Design review of an antibody Fv against a Sphingomonas LprI-like protein

The starting design was an antibody Fv seated on a helical surface of its target, a lysozyme inhibitor LprI-like N-terminal domain-containing protein from Sphingomonas. Every structure described here, like every gain, loss or tie, was estimated by computation and not measured.

Target sequence, possibly one domain of the protein: MLMAALAAATPTTRPSPTPGPQTQRALAEYKVADTAMVSQWRITNAFMKGKDAQDHRRSHFAFADALLTSQRAWIAYRDAACRVEGGVHAGDVRQALIVAQCKTALTNARRLQLKGLMASE

Starting design: VH: EVQLVQSGAEVKKPGSSVKVSCKASGGIFSDLAISWVRQAPGQGLEWMGGIDLLYDAINYAQKFQGRVTITADESTSTAYMELSSLRSEDTAVYYCARHLLGGYNDPPSWGQGTLVTVSS VL: NFMLTQPHSVSESPGKTVTISCTRSSGSIGSSYVYWYQQRPGSAPTTVIYRNSDRPSGVPDRFSGSIDSSSNSASLTISGLKTEDEADYYCQSSENIKGLAVFGGGTKLTVL

Modelled complex:
């Protein structure tokens, strides 16, 4: 039995392969948060491309490229961080619930960060 | 479920170009990330590049930089891969696949493959 | 840029267990997800493991994936081997920040 399979076999009296209603709701809430964050990312990305088009400095900065790099790093962070939170509850029927809730919280925070990048000084 | 259907087999001469299509159905096209992967006869899978429609990005493997162009047409839900300056070594089956990179919840899925034969 | 190294071939008898390794040359195996694909002759690849250890719907639970940080490798384990498992198997990972995917060289599984 591999380590991942051993974690999946950690005792509940009746393992369930199908998420319960609370977990299904949390996954749906994550999908909503993800959709909202992606919508904001597209707006922020267009804003950054506009900044690139208006940037006439000799040391041209690639705002949209920097934004993409940050998004890819954030996605990796979200997945790793929420795996840690879920791992604290390995073998608990609530593990998937905890992961979904963690992703929702981080995703909502990221959406606000992305919106904040459009604030002019 | 997203399905990926590719264009038919092609026979090409050295020095020409080929453009393979990959039509997606059963999902939201603008949410997809599509990679192109080739397999020469008797050889392994080789990633060529990909287009991420969700985050508006295109990346190419260094080996193919300058010869490969990946595009997408939202109106037809179709991704394209064009390989130029063809050589006999480019004879391969070309696959499209979705979500080979992290950050997606769905398992990757694959098109059926397109055989491209380069011969004189 | 990193490479993923797999054994060229493995073989085992029906009913037994086989493990196919996938070793990462630089950087941590744990820095990105590992995926496993099965390819039967003449067919497109299909996903048998994604995100290190998850099985897509329809993949039997005798397929499992794991990560070993100490050897910097991933493993695909197939228990209760069936003749239908005879195929080529590829691991795949990525440099996510750069948006690049990397495949292993593939392993031919023979079920004797």
């Amino acid at each position: 039995m591999l380590m991942a399979a051993l974690a999946a076999a950690t005792p509940t009296t009746r393992p369930s392969p199908t998420p319960g209603p609370q977990t299904q709701r949390a996954l749906a809430e994550y999908k909503v948060a993800d959709t909202a964050m992606v919508s904001q990312w597209r707006i922020t990305n267009a804003f950054m491309k506009g900044k690139d088009a208006q940037d006439h400095r000799r040391s041209h900065f690639a705002f949209a490229d920097a934004l993409l790099t940050s998004q890819r790093a954030w996605i990796a962070y979200r997945d790793a961080a929420c795996r840690v939170e879920g791992g604290v509850h390995a073998g608990d029927v609530r593990q998937a619930l905890i992961v979904a809730q963690c992703k929702t919280a981080l995703t909502n925070a990221r959406r606000l960060q992305l919106k904040g990048l459009m604030a002019s000084e | 479920e997203v399905q990926l259907v590719q264009s038919g087999a092609e026979v090409k001469k050295p020095g020409s170009s080929v453009k393979v299509s990959c039509k997606a159905s059963g999902g939201i096209f603008s949410d997809l990330a599509i990679s192109w992967v080739r397999q020469a006869p008797g050889q392994g899978l080789e990633w060529m590049g990909g287009i991420d429609l969700l985050y508006d990005a295109i990346n190419y493997a260094q080996k193919f930089q300058g010869r490969v162009t990946i595009t997408a047409d939202e109106s037809t839900s179709t991704a394209y891969m064009e390989l130029s300056s063809l050589r006999s070594e480019d004879t391969a089956v070309y696959y499209c696949a979705r979500h080979l990179l992290g950050g997606y919840n769905d398992p990757p899925s694959w098109g059926q493959g397109t055989l491209v034969t380069v011969s004189s | 840029n990193f490479m993923l190294t797999q054994p060229h071939s493995v073989s085992e008898s029906p009913g037994k267990t086989v493990t196919i390794s996938c070793t990462r040359s630089s950087g941590s195996i744990g820095s990105s997800y590992v995926y496993w694909y099965q390819q039967r002759p003449g067919s497109a690849p299909t996903t048998v493991i994604y995100r290190n250890s998850d099985r897509p719907s329809g993949v039997p639970d005798r397929f499992s994936g794991s990560i070993d940080s100490s050897s910097n490798s991933a493993s695909l384990t197939i228990s209760g081997l069936k003749t239908e498992d005879e195929a080529d198997y590829y691991c795949q990972s990525s440099e996510n920040i750069k948006g690049l995917a990397v495949f292993g060289g593939g392993t031919k599984l023979t079920v004797l």

HC and LC mark the binder's heavy and light chains, each numbered sequentially as shown. CDR-H2 made the broadest contact: HC Leu54 lay against target Val38, HC Tyr55 against target Trp41, Gln71 and Ile75, and HC Ala57 against target Leu68. In the same loop, HC Asp56 formed a salt bridge with target Lys49, and HC Asn59 a hydrogen bond with target Arg72. CDR-H1 held target Arg42 through a backbone hydrogen bond at HC Ser30 and a salt bridge from HC Asp31. LC Tyr33 rested on target Asp79 and LC Ile97 on target Ala73, while LC Arg51 sat near another positive charge, target Lys103.

Each candidate was built on the baseline, the best design up to that point, and compared with it.

1. HC Asn105Asp changed a CDR-H3 residue that only grazed target Tyr30 and Lys103. The candidate scored above the starting design and became the baseline. The aspartate formed a salt bridge with target Lys103. It probably helped by supplying a complementary charge in a side chain of nearly the same shape, and it may also have eased the repulsion between that lysine and LC Arg51.

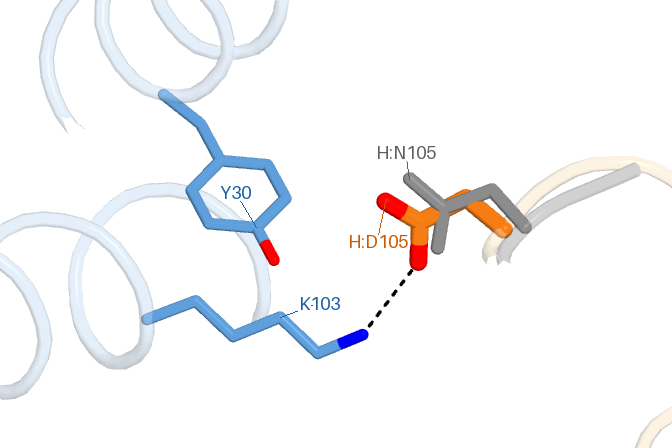
HC Asn105Asp, with the old side chain in gray, the new one in orange, and target Tyr30 and Lys103 in blue. Only one of the repeated predictions is pictured each time, with dashes for its possible hydrogen bonds; the text follows the consensus of the predictions, so the two can differ.

2. LC Tyr33Arg and LC Ser53Asn were made together. The CDR-L1 tyrosine had rested on target Asp79, while the CDR-L2 serine had no lasting contact. The result was a predicted loss, and neither change was kept. The arginine formed a salt bridge with target Asp79 but also approached target Lys103; the asparagine stayed clear of the target. Repulsion may have outweighed the new ion pair, though the two changes were not separated.

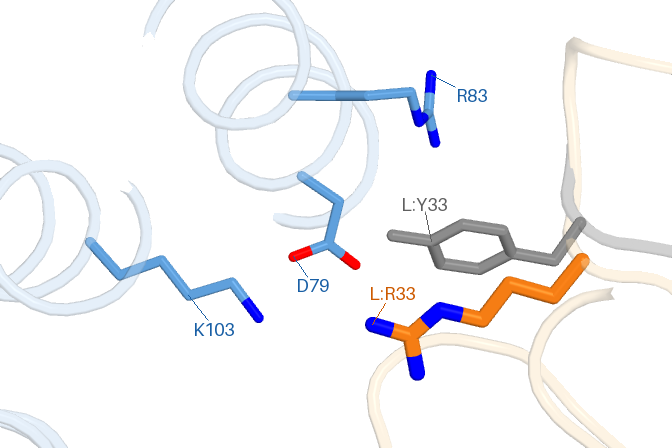
LC Tyr33Arg beside target Asp79, Arg83 and Lys103.

3. LC Ile97Pro replaced the CDR-L3 side chain lying against target Ala73. This was expected to hurt, so the isoleucine stayed. Proline lay against target Thr69 and Arg72 instead, with a backbone hydrogen bond to the latter. These contacts apparently did not make up for the lost hydrophobic fit at target Ala73, or the ring constrained the loop unfavorably.

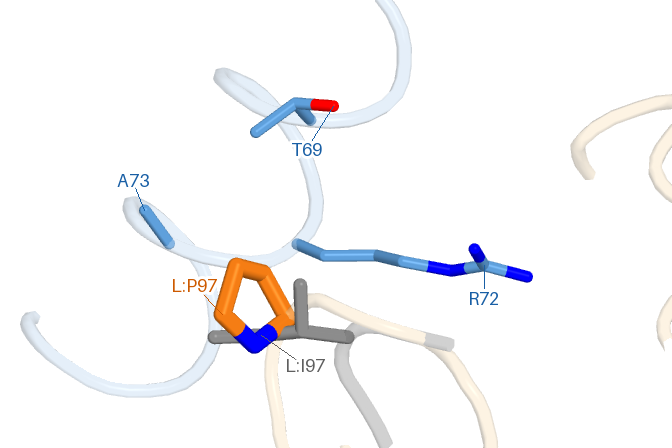
LC Ile97Pro with target Thr69, Arg72 and Ala73.

4. LC Tyr33Lys exchanged the ring over target Asp79 for a flexible, positively charged chain. The candidate scored far below the baseline and was dropped. The lysine came near target Arg83 and formed no salt bridge. Elsewhere, HC Asp31 lost its bridge to target Arg42, LC Arg51 was no longer near target Lys103, and LC Ile97 met target Thr69. Uncompensated repulsion may have disturbed the wider interface.

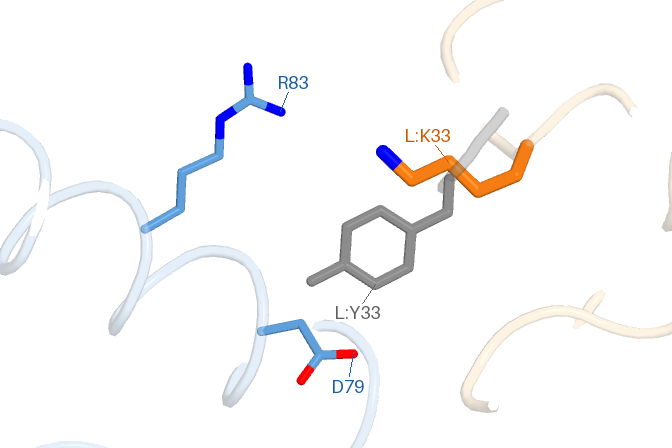
LC Tyr33Lys with target Asp79 and Arg83.

5. LC Gly30His added a side chain at a CDR-L1 position with no persistent target contact. It scored about level with the baseline and was not adopted. The histidine merely brushed target Arg83, presumably too lightly to matter.

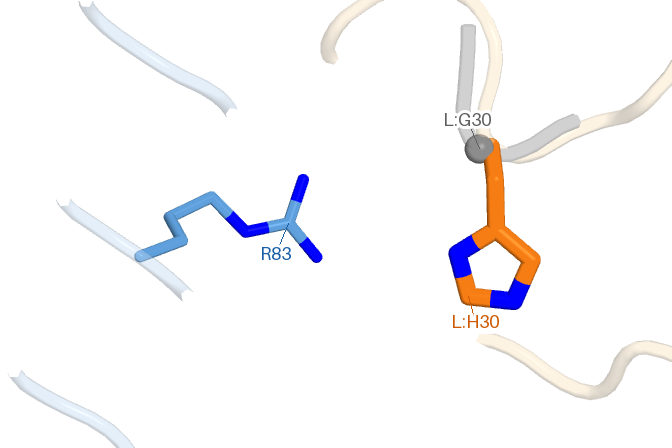
LC Gly30His near target Arg83.

6. HC Gly103Lys was paired with LC Ser53Asp. The CDR-H3 glycine had lightly touched target Ile75, Arg78 and Asp79, and the serine had no regular partner. The candidate was expected to be a weaker binder and was set aside. The aspartate gained a salt bridge to target Arg83, while the lysine found no stable contact. Losing the glycine's close approach may have cost more than the bridge returned, but neither change was tested alone.

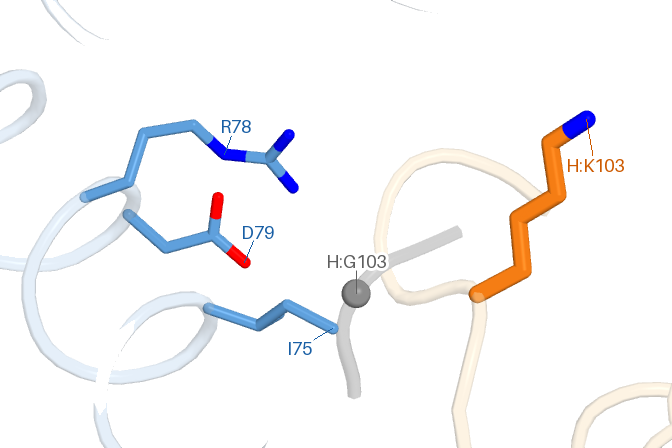
HC Gly103Lys with target Ile75, Arg78 and Asp79.

7. HC Leu54Val shortened the CDR-H2 side chain on target Val38. A predicted gain followed, and the change joined the baseline. Valine kept that contact, although HC Asp31 lost its salt bridge to target Arg42. The smaller, beta-branched side chain may have fitted the helix more comfortably, but the contacts alone did not explain the gain.

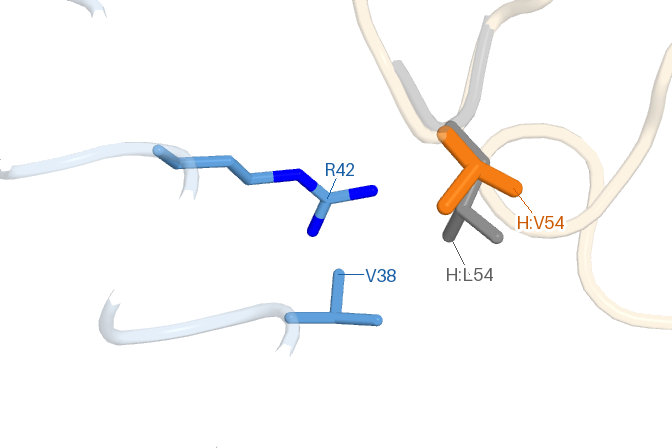
HC Leu54Val with target Val38 and Arg42.

8. LC Ile97Pro was tried on the updated baseline, where the isoleucine still met target Ala73. It scored below that baseline and was discarded. Proline made the same contacts with target Thr69 and Arg72 as before, and the backbone hydrogen bond between HC Ser30 and target Arg42 disappeared. The repeated loss suggested a local preference for isoleucine.

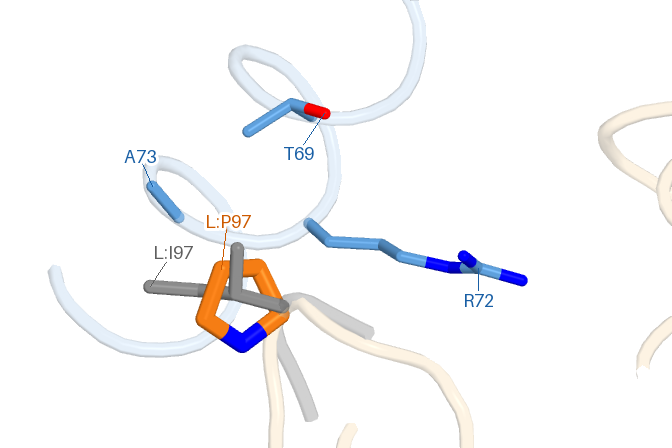
LC Ile97Pro alongside target Thr69, Arg72 and Ala73.

9. LC Ser57Trp put a large aromatic group at a CDR-L2 position that had not engaged the target. The prediction hardly moved, and serine was retained. The tryptophan reached target Pro15, outside the main helical site, where added contact seemed to be worth little.

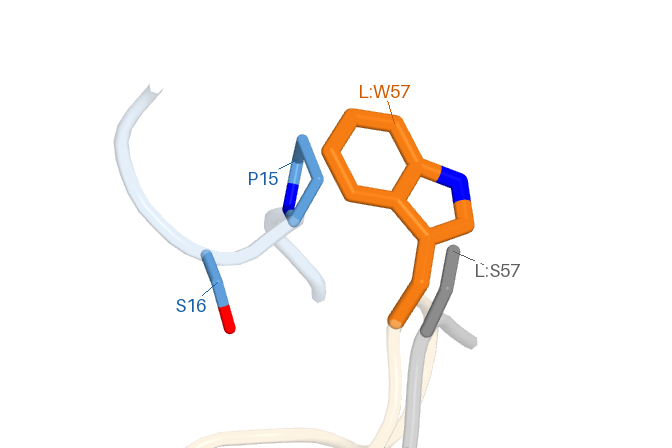
LC Ser57Trp with target Pro15 and Ser16.

10. LC Ile97Asn swapped the hydrophobic residue on target Ala73 for a polar one of similar size. Weaker binding was predicted, and the baseline stood. The asparagine left target Ala73 and only skimmed target Arg72. As with proline, giving up the nonpolar contact with the alanine was a likely cause.

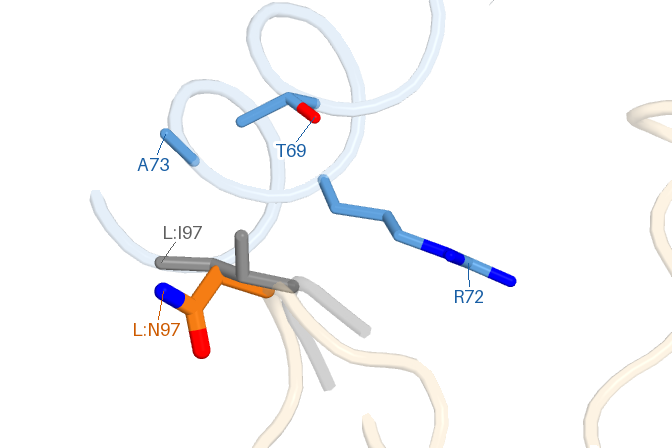
LC Ile97Asn with target Thr69, Arg72 and Ala73.

11. LC Asn52Thr altered a CDR-L2 residue in glancing contact with target Arg83. The candidate roughly tied with the baseline and was not taken forward. Threonine made no lasting contact, which suggested that the original touch contributed little.

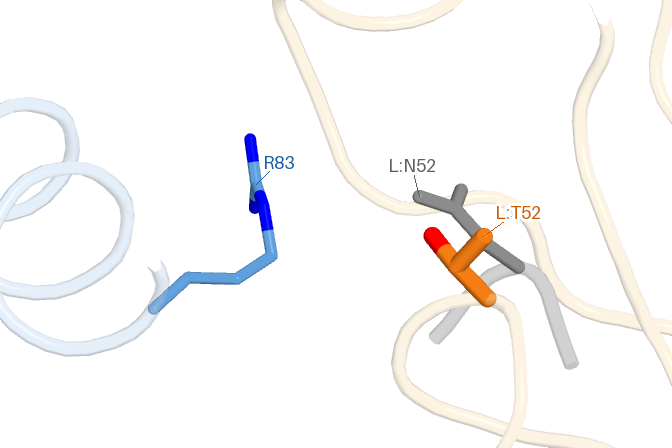
LC Asn52Thr near target Arg83.

12. LC Asn52Ser replaced the same asparagine beside target Arg83 with a smaller polar residue. The predicted effect was again neutral, leaving the baseline as it was. Serine did not engage the target, and LC Tyr33 lost its packing against target Asp79, so that contact may have been dispensable too.

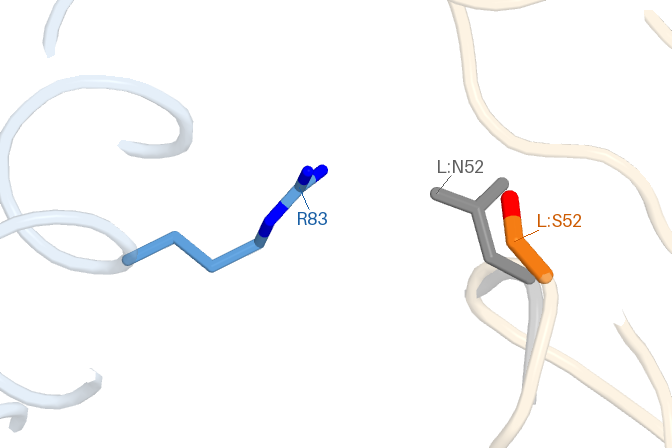
LC Asn52Ser near target Arg83.

13. HC Tyr55Leu was combined with LC Gly30Tyr. The HC tyrosine had lain against target Trp41, Gln71 and Ile75, while the LC glycine had no steady partner. This candidate was expected to be a stronger binder, and both changes entered the baseline. The leucine nestled against target Trp41 and Leu68, HC Val54 gained a backbone hydrogen bond to target Trp41, and LC Tyr30 just reached target Arg83. A smaller aliphatic residue may have let CDR-H2 settle onto the hydrophobic patch, but the gain could only be assigned to the pair.

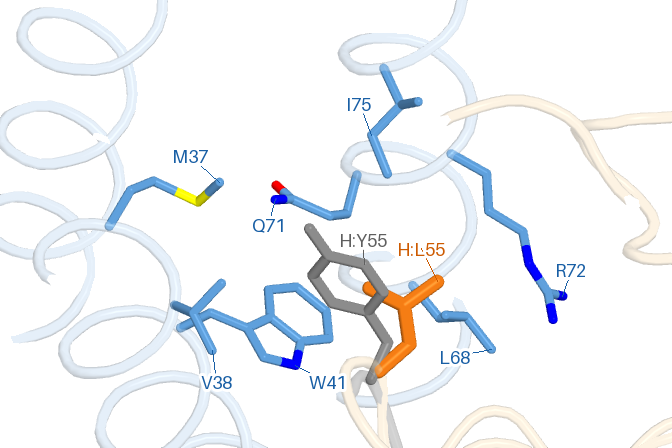
HC Tyr55Leu among target residues including Trp41, Leu68, Gln71 and Ile75.

14. HC Gly103Phe and LC Ile97Pro came together. In this baseline the glycine made a backbone hydrogen bond to target Arg78, and the isoleucine lay on target Ala73. The predicted loss was large, and both changes were rejected. The Fv shifted on the target, with phenylalanine against target Ile75 and proline scarcely reaching target Arg72. Removing two anchoring contacts at once probably unseated it.

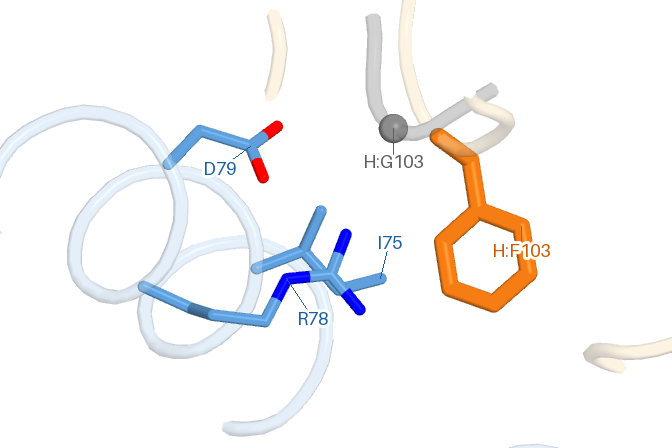
HC Gly103Phe with target Ile75, Arg78 and Asp79.

15. LC Tyr33Phe removed the hydroxyl from the ring resting on target Asp79. The candidate scored much like the baseline, which kept its tyrosine. Phenylalanine preserved the contact, implying that the hydroxyl mattered little.

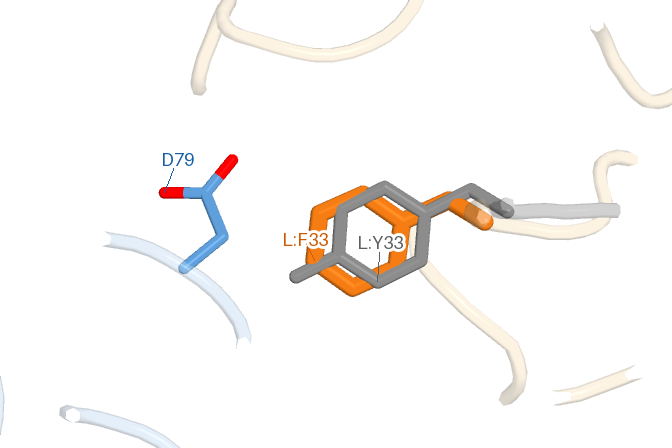
LC Tyr33Phe beside target Asp79.

16. HC Gly103Phe was made alone, replacing the glycine whose backbone bonded to target Arg78. The change was expected to hurt and was not kept. The ring lay against target Arg72 and Ile75, the hydrogen bond was gone, and the Fv again shifted. Bulk here probably kept CDR-H3 from approaching the helix in the same way. The loss was smaller than for candidate 14, suggesting that proline had added its own cost there.

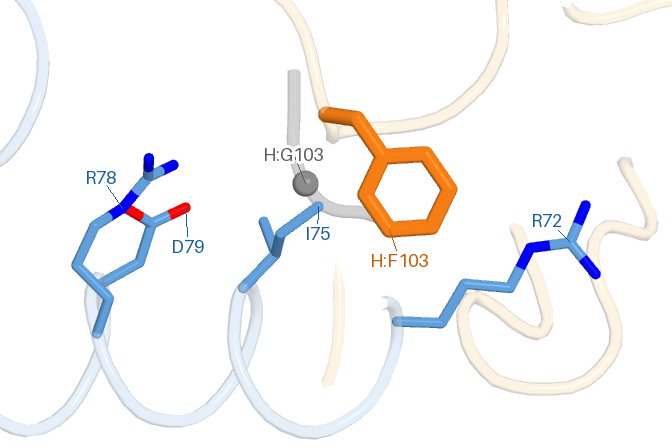
HC Gly103Phe with target Arg72, Ile75, Arg78 and Asp79.

The best design overall was candidate 13, carrying HC Leu54Val, HC Tyr55Leu, HC Asn105Asp and LC Gly30Tyr. It scored far above the starting design, and its interface was predicted with confidence.

Final design: VH: EVQLVQSGAEVKKPGSSVKVSCKASGGIFSDLAISWVRQAPGQGLEWMGGIDLVLDAINYAQKFQGRVTITADESTSTAYMELSSLRSEDTAVYYCARHLLGGYDDPPSWGQGTLVTVSS VL: NFMLTQPHSVSESPGKTVTISCTRSSGSIYSSYVYWYQQRPGSAPTTVIYRNSDRPSGVPDRFSGSIDSSSNSASLTISGLKTEDEADYYCQSSENIKGLAVFGGGTKLTVL

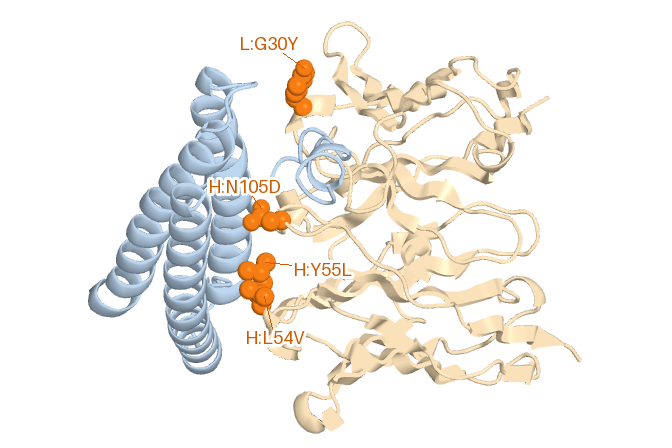
The final complex, with the target in pale blue, the binder in pale orange, and side chains that differ from the start as orange spheres.

The predictions favored compact aliphatic side chains in CDR-H2 over target Val38, Trp41 and Leu68: HC Val54 and HC Leu55, the latter tested only together with LC Tyr30. In CDR-H3 they favored an acid, HC Asp105, facing target Lys103, and the absence of a side chain at HC Gly103, whose backbone bonded to target Arg78. On the light chain they preferred hydrophobic LC Ile97 against target Ala73 and a neutral aromatic residue, tyrosine or phenylalanine, at LC position 33. HC Ser30, Asp56, Ala57 and Asn59 also carried the modelled interface, meeting target Arg42, Lys49, Leu68 and Arg72 respectively, but were never varied.

The predictions argued against large side chains at HC position 103, proline or asparagine at LC position 97, and positive charge at LC position 33, where target Asp79 had Arg83 and Lys103 nearby. Single changes at peripheral LC positions 30, 52 and 57 made little difference. New salt bridges did not guarantee a gain, and the one that was favored matched the local charge while leaving the side chain's shape almost unchanged.